# An antibody Fv against a Bacillales helix-turn-helix regulator

The binder covers a mostly helical surface on a helix-turn-helix transcriptional regulator from Bacillales. A short loop and the helices around it present lysine, aspartate and arginine side chains, bordered by leucines and a tyrosine.

Target sequence: MNFNEAVVAAMEQLGLKKSDLSRATGYSYQYIHDLINGERRWNEDSINKVCHALGIQVNFEIDERRKDARESTNENI

Starting Fv: VH: EVQLVESGGGLVQPGGSLRLSCAASGLHSQMSSARWVRQAPGKGLEWVSLIVLDSYPDYADSVKGRFIISRHNSKNILYLQMNSLRAEDTAVYFCARSTAYTQADVWGQGTAVTVSA VL: DIQLTQSPSFLSASVGDRVTITCRASQGIYNYLAWYQQKPGRAPKLLIYAADKLESGVPSRFSGSGSGTVFTLTISSLQPEDFATYYCQQDLKSPETFGQGTKLEIK

Structure prediction before any mutation:
């Protein structure tokens, strides 16, 4: 599930339209529309504000297998 | 099958206060985008207030500073605290909610507020 | 504020007639326009949402059209239960204004 799909799913679950999200984030309706339709890229500010309004948490984790593969032998560690 | 039930209306003197409640029940009964709309006797519909989630209210100029919309997330209840009431606030007050797709698809039956000396 | 002006304010018609009610917005509202029916002593009932989409359970004789600033509600063959007052409303921006209403009466 990509971020746009997660945003739309949260809005549907909460019963919110793009105009409601515009009110909750302070962004214009057109800016919200463009983000959701993929016509504008998400940035750190827009992700944070939209996630805060909708109660979405976004987590990032380092892939330990990629890091470990670069620094150690692969077999049975 | 969502239902909204308003309560708290009544007769009050000018300058008085009332608190209206709107309880939502049924499947898909969330009130995340909810409104108060009023109708004075013999008049049209007038938007009063909305709240998005529990943190993003807005108000008609005629009630701003006197009315406070709020909601109780865990109880699916919408409130309207009405202070400094005036004769022109006399109306039937409806609560209504919208969905991600529709404008106000569910309305309560209304609660009457009469402000007179 | 976005003003909505309905035409006509009063409409007299017979059962079986085709009737059209117009709502004009003072600025563009995309498709953020709904139509409601209200009978005396009752709550409003949603008929049309997003300008042209029929709400579930509403008879197919009701239809909506328009976008931007001019919108219409059409009843293709008027029935006795359709005599009521009709309101348009926008929900793009606060205040979420209503039109002044159109009272539809039996001729």
């Amino acid at each position: 599930m990509n971020f746009n799909e997660a945003v739309v799913a949260a809005m549907e679950q909460l019963g919110l339209k793009k105009s409601d999200l515009s009110r909750a984030t302070g962004y214009s309706y057109q800016y919200i529309h463009d983000l959701i339709n993929g016509e504008r890229r998400w940035n750190e500010d827009s992700i944070n504000k939209v996630c805060h309004a909708l109660g979405i948490q976004v987590n990032f984790e380092i892939d330990e297998r990629r890091k470990d593969a670069r620094e150690s032998t692969n077999e049975n560690i | 099958e969502v239902q909204l039930v308003e309560s708290g209306g009544g007769l009050v003197q000018p300058g008085g206060s009332l608190r209206l409640s709107c309880a939502a029940s049924g499947l898909h009964s969330q009130m995340s985008s909810a409104r108060w709309v009023r109708q004075a006797p013999g008049k049209g519909l007038e938007w009063v207030s909305l709240i998005v989630l529990d943190s993003y209210p807005d108000y008609a100029d005629s009630v701003k500073g006197r009315f406070i919309i709020s909601r109780h997330n865990s109880k699916n209840i919408l409130y309207l605290q009405m202070n400094s009431l005036r004769a022109e606030d006399t109306a039937v007050y409806f609560c209504a909610r919208s969905t991600a797709y529709t404008q106000a698809d569910v309305w309560g039956q209304g609660t009457a507020v009469t402000v007179s000396a | 504020d976005i003003q909505l002006t309905q035409s006509p304010s009063f409409l007299s018609a017979s059962v079986g007639d085709r009737v059209t009610i117009t709502c004009r917005a003072s600025q563009g509202i995309y498709n953020y326009l709904a139509w409601y029916q209200q009978k005396p002593g009752r709550a409003p009932k949603l008929l049309i949402y997003a300008a042209d989409k029929l709400e579930s359970g509403v008879p197919s004789r009701f239809s909506g059209s328009g976008s931007g600033t001019v919108f219409t509600l059409t009843i293709s063959s008027l029935q006795p239960e359709d005599f009521a007052t009709y309101y348009c409303q926008q929900d793009l921006k606060s205040p979420e204004t209503f039109g002044q209403g159109t009272k539809l009466e039996i001729k």

Every structure and every shift in binding described here comes from computation, with no experiment to confirm it. Residues are numbered sequentially along each chain, not by an antibody scheme. Each candidate is built on the current lead and compared with it.

## CDR-H1 and the CDR3 loops

What does heavy-chain S33V do to a serine that hydrogen-bonds to target D20? Predicted affinity is higher, and this candidate becomes the current lead. The valine packs against D20, while heavy-chain S98 loses its hydrogen bond to target K17. A snug fit may be worth more here than the hydroxyl's bond.

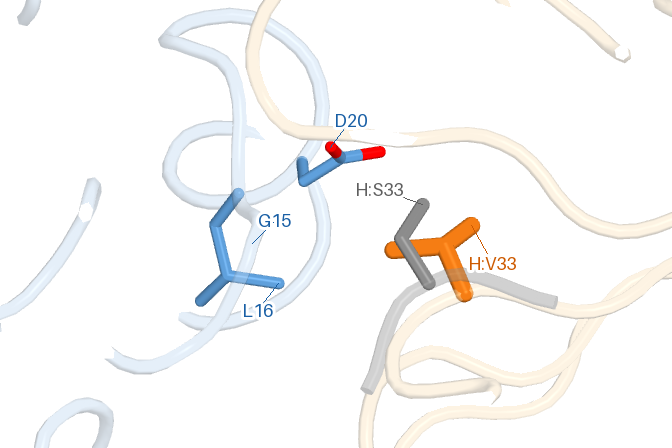
Heavy-chain S33V near target G15, L16 and D20, with the old side chain gray, the new one orange and target residues blue. Here and below, any dashes link polar atoms that lie close in one sampled model; the text counts only contacts that most of the models share.

How does heavy-chain T102S + light-chain S94A fare, given that T102 bonds to target K17 through its backbone and S94 hydrogen-bonds to target R23? The modelled interaction gets weaker. Both new residues only graze their partners, and heavy-chain T99 loses its backbone bond to K17, so the cost probably lies in lost polar contacts.

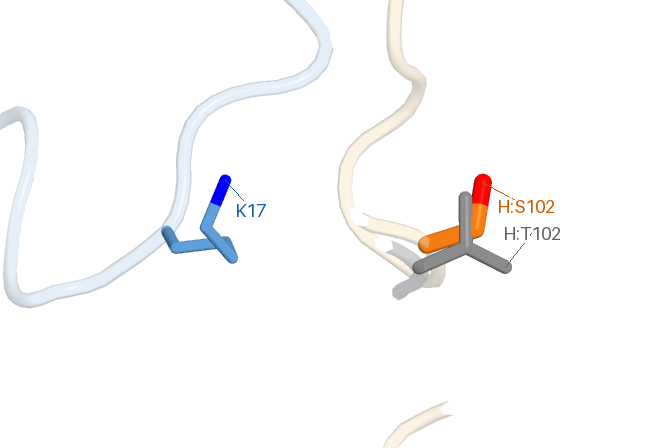
Heavy-chain T102S beside target K17.

What follows from heavy-chain Y101L + light-chain D91S? The tyrosine packs against and hydrogen-bonds to target E12, and the aspartate forms a salt bridge with target K17 and a backbone bond to target S19. Predicted affinity is far lower, and no reliable bound arrangement emerges. Removing an acid beside K17 is a plausible cause, though the tyrosine's loss could matter as much.

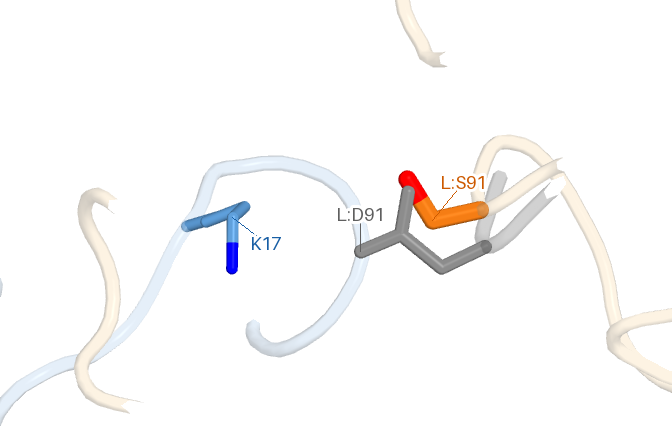
Light-chain D91S near target K17, with the variant overlaid on the earlier pose.

Consider heavy-chain T102R + light-chain L92R: what happens when arginines replace a backbone partner of target K17 and a leucine resting on target Y29? The pair is predicted to be severely damaging, leaving the Fv without a dependable placement. Extra positive charge may be unwelcome at these sites near the target's basic residues.

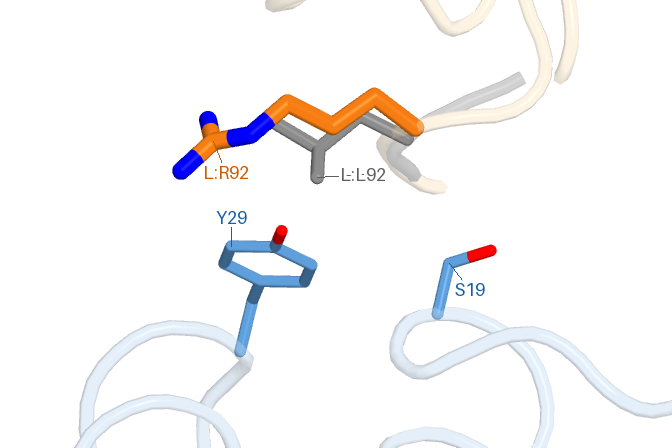
Light-chain L92R near target S19 and Y29.

## The rims at target L14 and Y29

Heavy-chain S32 hydrogen-bonds to the backbone of target L14, and light-chain L92 packs on target Y29. What is the effect of heavy-chain S32G + light-chain L92P? It is predicted to weaken binding. Proline still meets Y29, but glycine cannot make the serine's bond, and light-chain Y32 loses its packing on target K17 and S19. Either substitution could have loosened the fit.

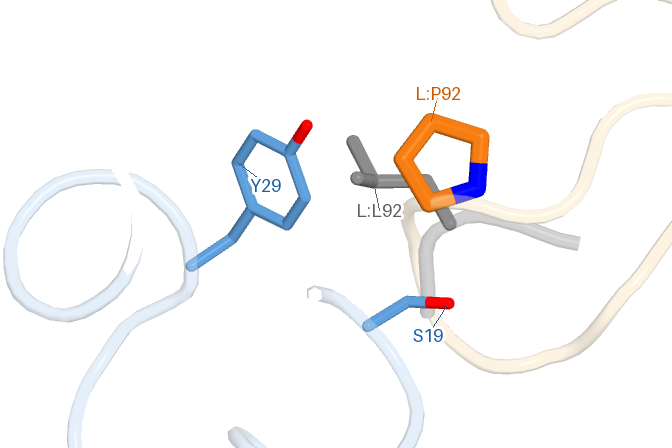
Light-chain L92P near target S19 and Y29.

Where does heavy-chain Q30L + V33R with light-chain L92F + E96I lead? In order, the old residues brush target Q13 to G15, pack on target D20, pack on target Y29 and form a salt bridge with target R23. Predicted affinity falls sharply, and the model settles on no trustworthy complex. Arginine may be too bulky for the valine's site, but four substitutions obscure the cause.

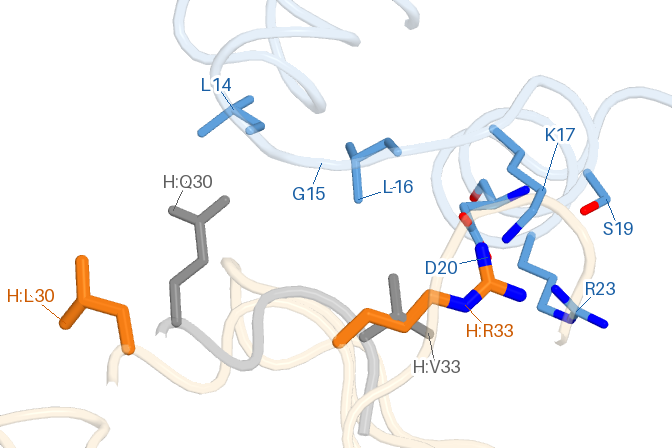
Heavy-chain V33R + Q30L overlaid on the earlier pose, with target L14 to K17, S19, D20 and R23.

How do two prolines, heavy-chain S32P + A100P, compare with a serine bonded to the target L14 backbone and an alanine lying on target G15? They are predicted to be deleterious. Both pack on G15, but the L14 bond disappears, as does the backbone bond from heavy-chain T99 to target K17. The added packing apparently fails to repay those losses.

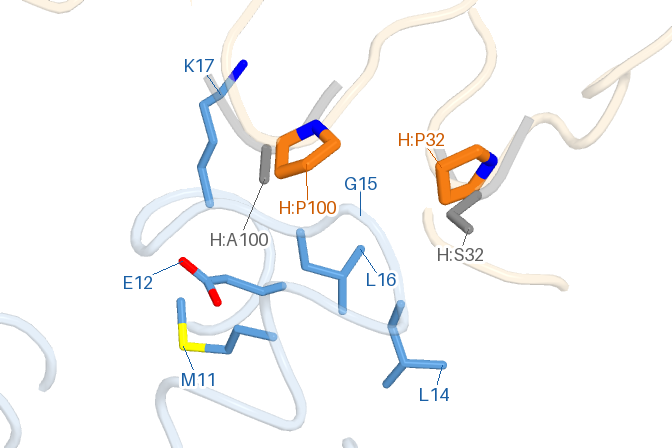
Heavy-chain A100P + S32P near target M11, E12 and L14 to K17.

What about heavy-chain S32L + T102D with light-chain Y32L + S94T? The serines hydrogen-bond to target L14 and R23, T102 bonds to target K17, and Y32 packs on target K17, S19 and Y29, also hydrogen-bonding to the last. Predicted affinity is lower. The heavy-chain leucine packs on L14 and the light-chain leucine only on Y29, while the aspartate finds no stable partner and the threonine hardly reaches R23. All four sites lose hydrogen bonds, which likely contributes.

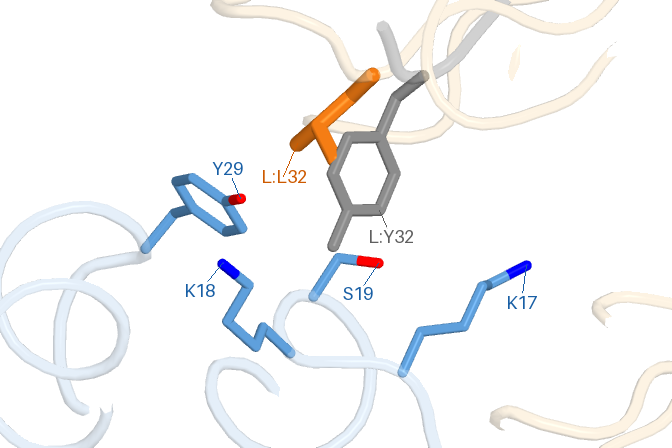
Light-chain Y32L near target K17, K18, S19 and Y29.

## Around target D20 and Y29

Heavy-chain V52 packs against target D20, so what does V52S do alone? It is predicted to weaken binding greatly, and no credible docked structure results. Serine is smaller and more polar, which suggests that the valine's nonpolar bulk helps seat CDR-H2 on the helix.

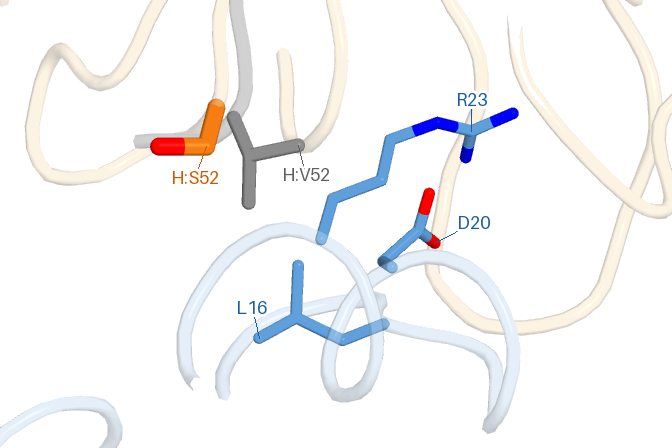
Heavy-chain V52S overlaid on the earlier pose, with target L16, D20 and R23.

What comes of heavy-chain T99D + A100L with light-chain Y30Q + S94A? T99 bonds to target K17 through its backbone, A100 lies on target G15, Y30 packs on target Y29 and hydrogen-bonds to target Q30, and S94 bonds to target R23. The modelled interaction gets much weaker. With the bound position uncertain, there are no contacts to show which substitution is responsible.

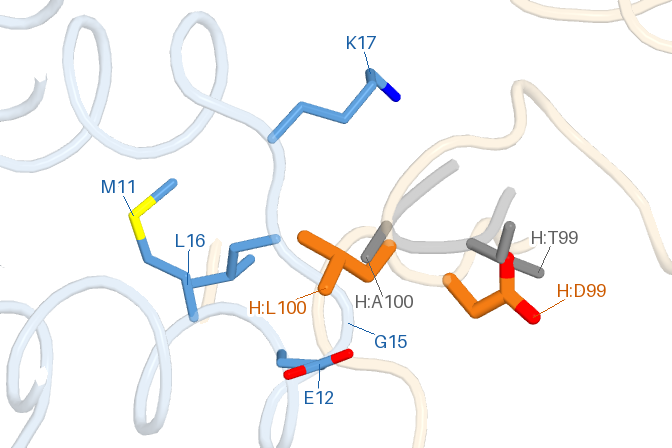
Heavy-chain A100L + T99D near target M11, E12, G15, L16 and K17.

How does the interface respond to heavy-chain V33H + S98N with light-chain L92N + S94E? These positions respectively pack on target D20, skim target K17, pack on target Y29 and hydrogen-bond to target R23. The set is predicted to be highly deleterious and yields no convincing complex. Making two nonpolar packing residues polar is one possible reason.

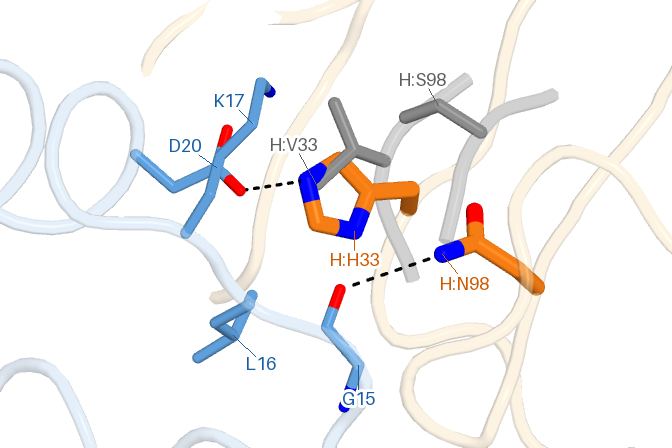
Heavy-chain V33H + S98N near target G15, L16, K17 and D20.

What happens with light-chain L92Q alone, at the leucine lying against target Y29? Predicted affinity is much lower. Glutamine still packs on the tyrosine, and light-chain S94 loses its bond to target R23. These contacts hardly explain so large a drop, though an amide may suit the aromatic ring less well than a hydrocarbon does.

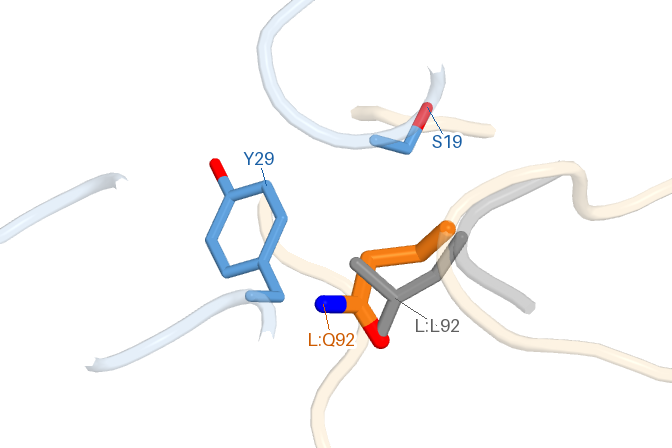
Light-chain L92Q near target S19 and Y29.

Heavy-chain S98 only skims target K17, while light-chain L92 rests on target Y29. What does heavy-chain S98R + light-chain L92I bring? The pair is predicted to strengthen binding and becomes the current lead. Arginine forms a salt bridge with target D20, hydrogen-bonds to the target G15 backbone and packs along K17, while isoleucine keeps the Y29 contact. The arginine's reach plausibly offsets both its like charge with K17 and the loss of the backbone bonds from heavy-chain T99 and T102, although neither substitution is tested alone.

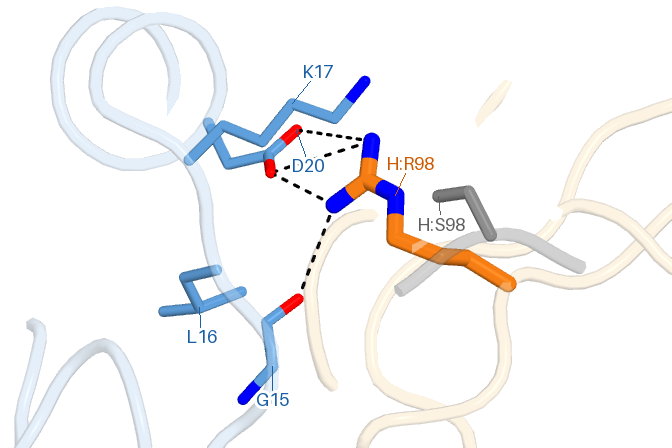
Heavy-chain S98R near target G15, L16, K17 and D20.

## The flanks of target K17 and R23

What is the result of heavy-chain A100S with light-chain Y32E + S94N + E96I? A100 grazes target G15, Y32 contacts target K17, S19 and Y29, S94 hydrogen-bonds to target R23, and E96 forms a salt bridge with R23. The set is predicted to be advantageous, making it the current lead. The glutamate gains a salt bridge to K17 and still packs on and bonds to Y29, and the asparagine both bonds to and packs on R23. The serine and isoleucine make only marginal contact. Better pairing with K17 may outweigh the lost R23 bridge, but the credit belongs to the group.

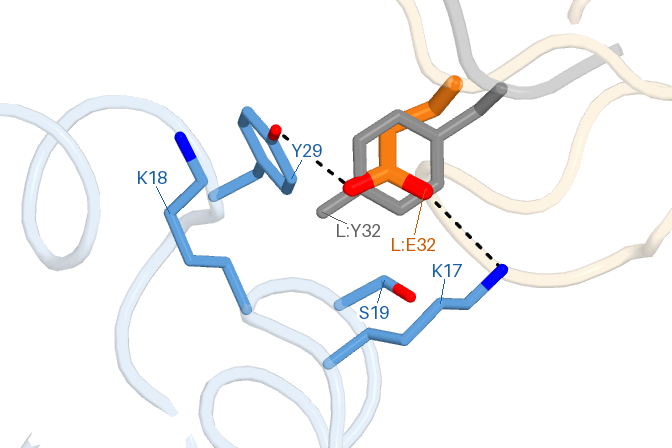
Light-chain Y32E near target K17, K18, S19 and Y29.

How does heavy-chain L53W + Y56W + S100N with light-chain D91W compare? The heavy-chain residues touch target L16, A24 and, faintly, G15, while D91 now forms salt bridges with both target K17 and R23. Predicted affinity is far lower. The heavy-chain tryptophans add packing and hydrogen bonds to the target backbone, and the asparagine reaches target L14. However, both D91 bridges vanish, along with the one from light-chain E32 to K17, suggesting that more packing cannot replace this charge pairing.

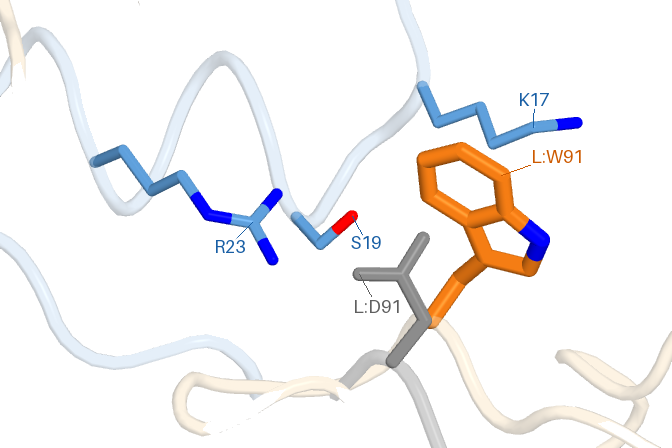
Light-chain D91W near target K17, S19 and R23.

What do heavy-chain Y56W + R98Q with light-chain N94G + I96Y change? Y56 packs on target A24, R98 engages target G15, K17 and D20, N94 holds target R23, and I96 brushes it. The modelled interaction gets weaker. Glutamine keeps the arginine's partners but reduces the D20 salt bridge to a hydrogen bond, glycine lets go of R23, and tyrosine adds little. Those losses seem to outweigh the tryptophan's extra contacts and a new bridge from heavy-chain D58 to R23.

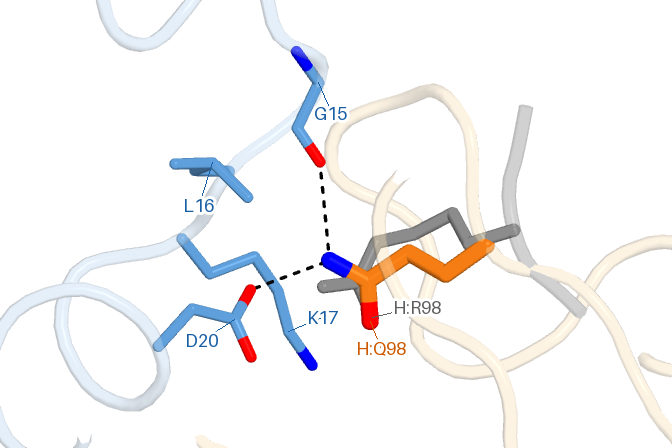
Heavy-chain R98Q near target G15, L16, K17 and D20.

What is the effect of heavy-chain L50F + L53P + S100L with light-chain I92L, at positions that meet target R23, L16, G15 (only lightly) and Y29? It is predicted to be strongly damaging. Phenylalanine stays on R23, the new leucines pack on target L14 and Y29, and proline makes no lasting contact. Losing the L16 packing, or distorting CDR-H2 with proline, may be responsible.

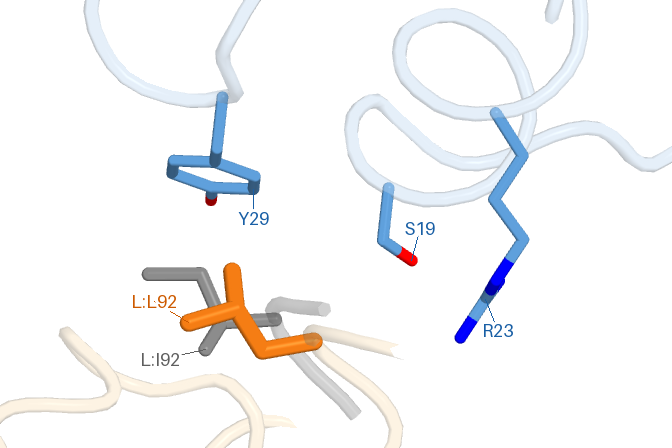
Light-chain I92L near target S19, R23 and Y29.

## The whole interface

The best design overall carries heavy-chain S33V + S98R + A100S and light-chain Y32E + L92I + S94N + E96I. Its predicted affinity is far higher than that of the starting Fv, with moderate confidence in the modelled interface.

Final Fv: VH: EVQLVESGGGLVQPGGSLRLSCAASGLHSQMSVARWVRQAPGKGLEWVSLIVLDSYPDYADSVKGRFIISRHNSKNILYLQMNSLRAEDTAVYFCARRTSYTQADVWGQGTAVTVSA VL: DIQLTQSPSFLSASVGDRVTITCRASQGIYNELAWYQQKPGRAPKLLIYAADKLESGVPSRFSGSGSGTVFTLTISSLQPEDFATYYCQQDIKNPITFGQGTKLEIK

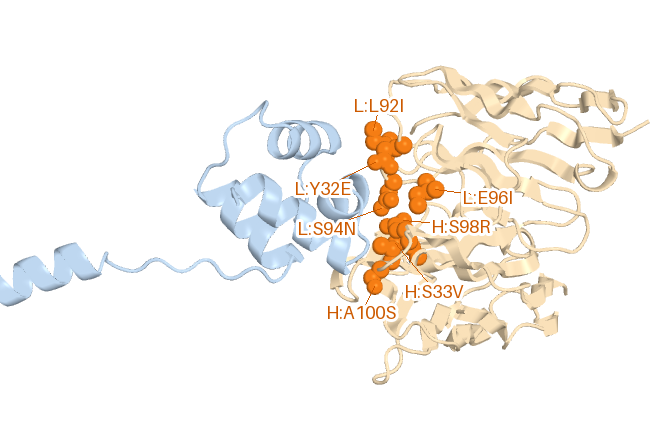
The final complex, with the target pale blue, the binder pale orange and side chains that differ from the start shown as orange spheres.

The predictions favor matching the target's charges: acids at light-chain 32 and 91 for target K17, the latter also serving target R23, and arginine at heavy-chain 98 for target D20. They also favor a hydrogen-bonding side chain at light-chain 94 for R23 and serine at heavy-chain 32 for the target L14 backbone. These preferences are inferred from combined substitutions.

Single substitutions give firmer support to compact, branched nonpolar residues: valine at heavy-chain 33 and 52 along the helix bearing target D20 and R23, and leucine over glutamine at light-chain 92 against target Y29, where isoleucine also fits. The best design also keeps heavy-chain L50, L53 and Y56 on target R23, L16 and A24, and light-chain Y30 on target Y29.

The predictions argue against polar replacements at heavy-chain 52 and light-chain 92 and, more tentatively, against large residues at heavy-chain 33, prolines in the contacting loops, and giving up the acid at light-chain 91.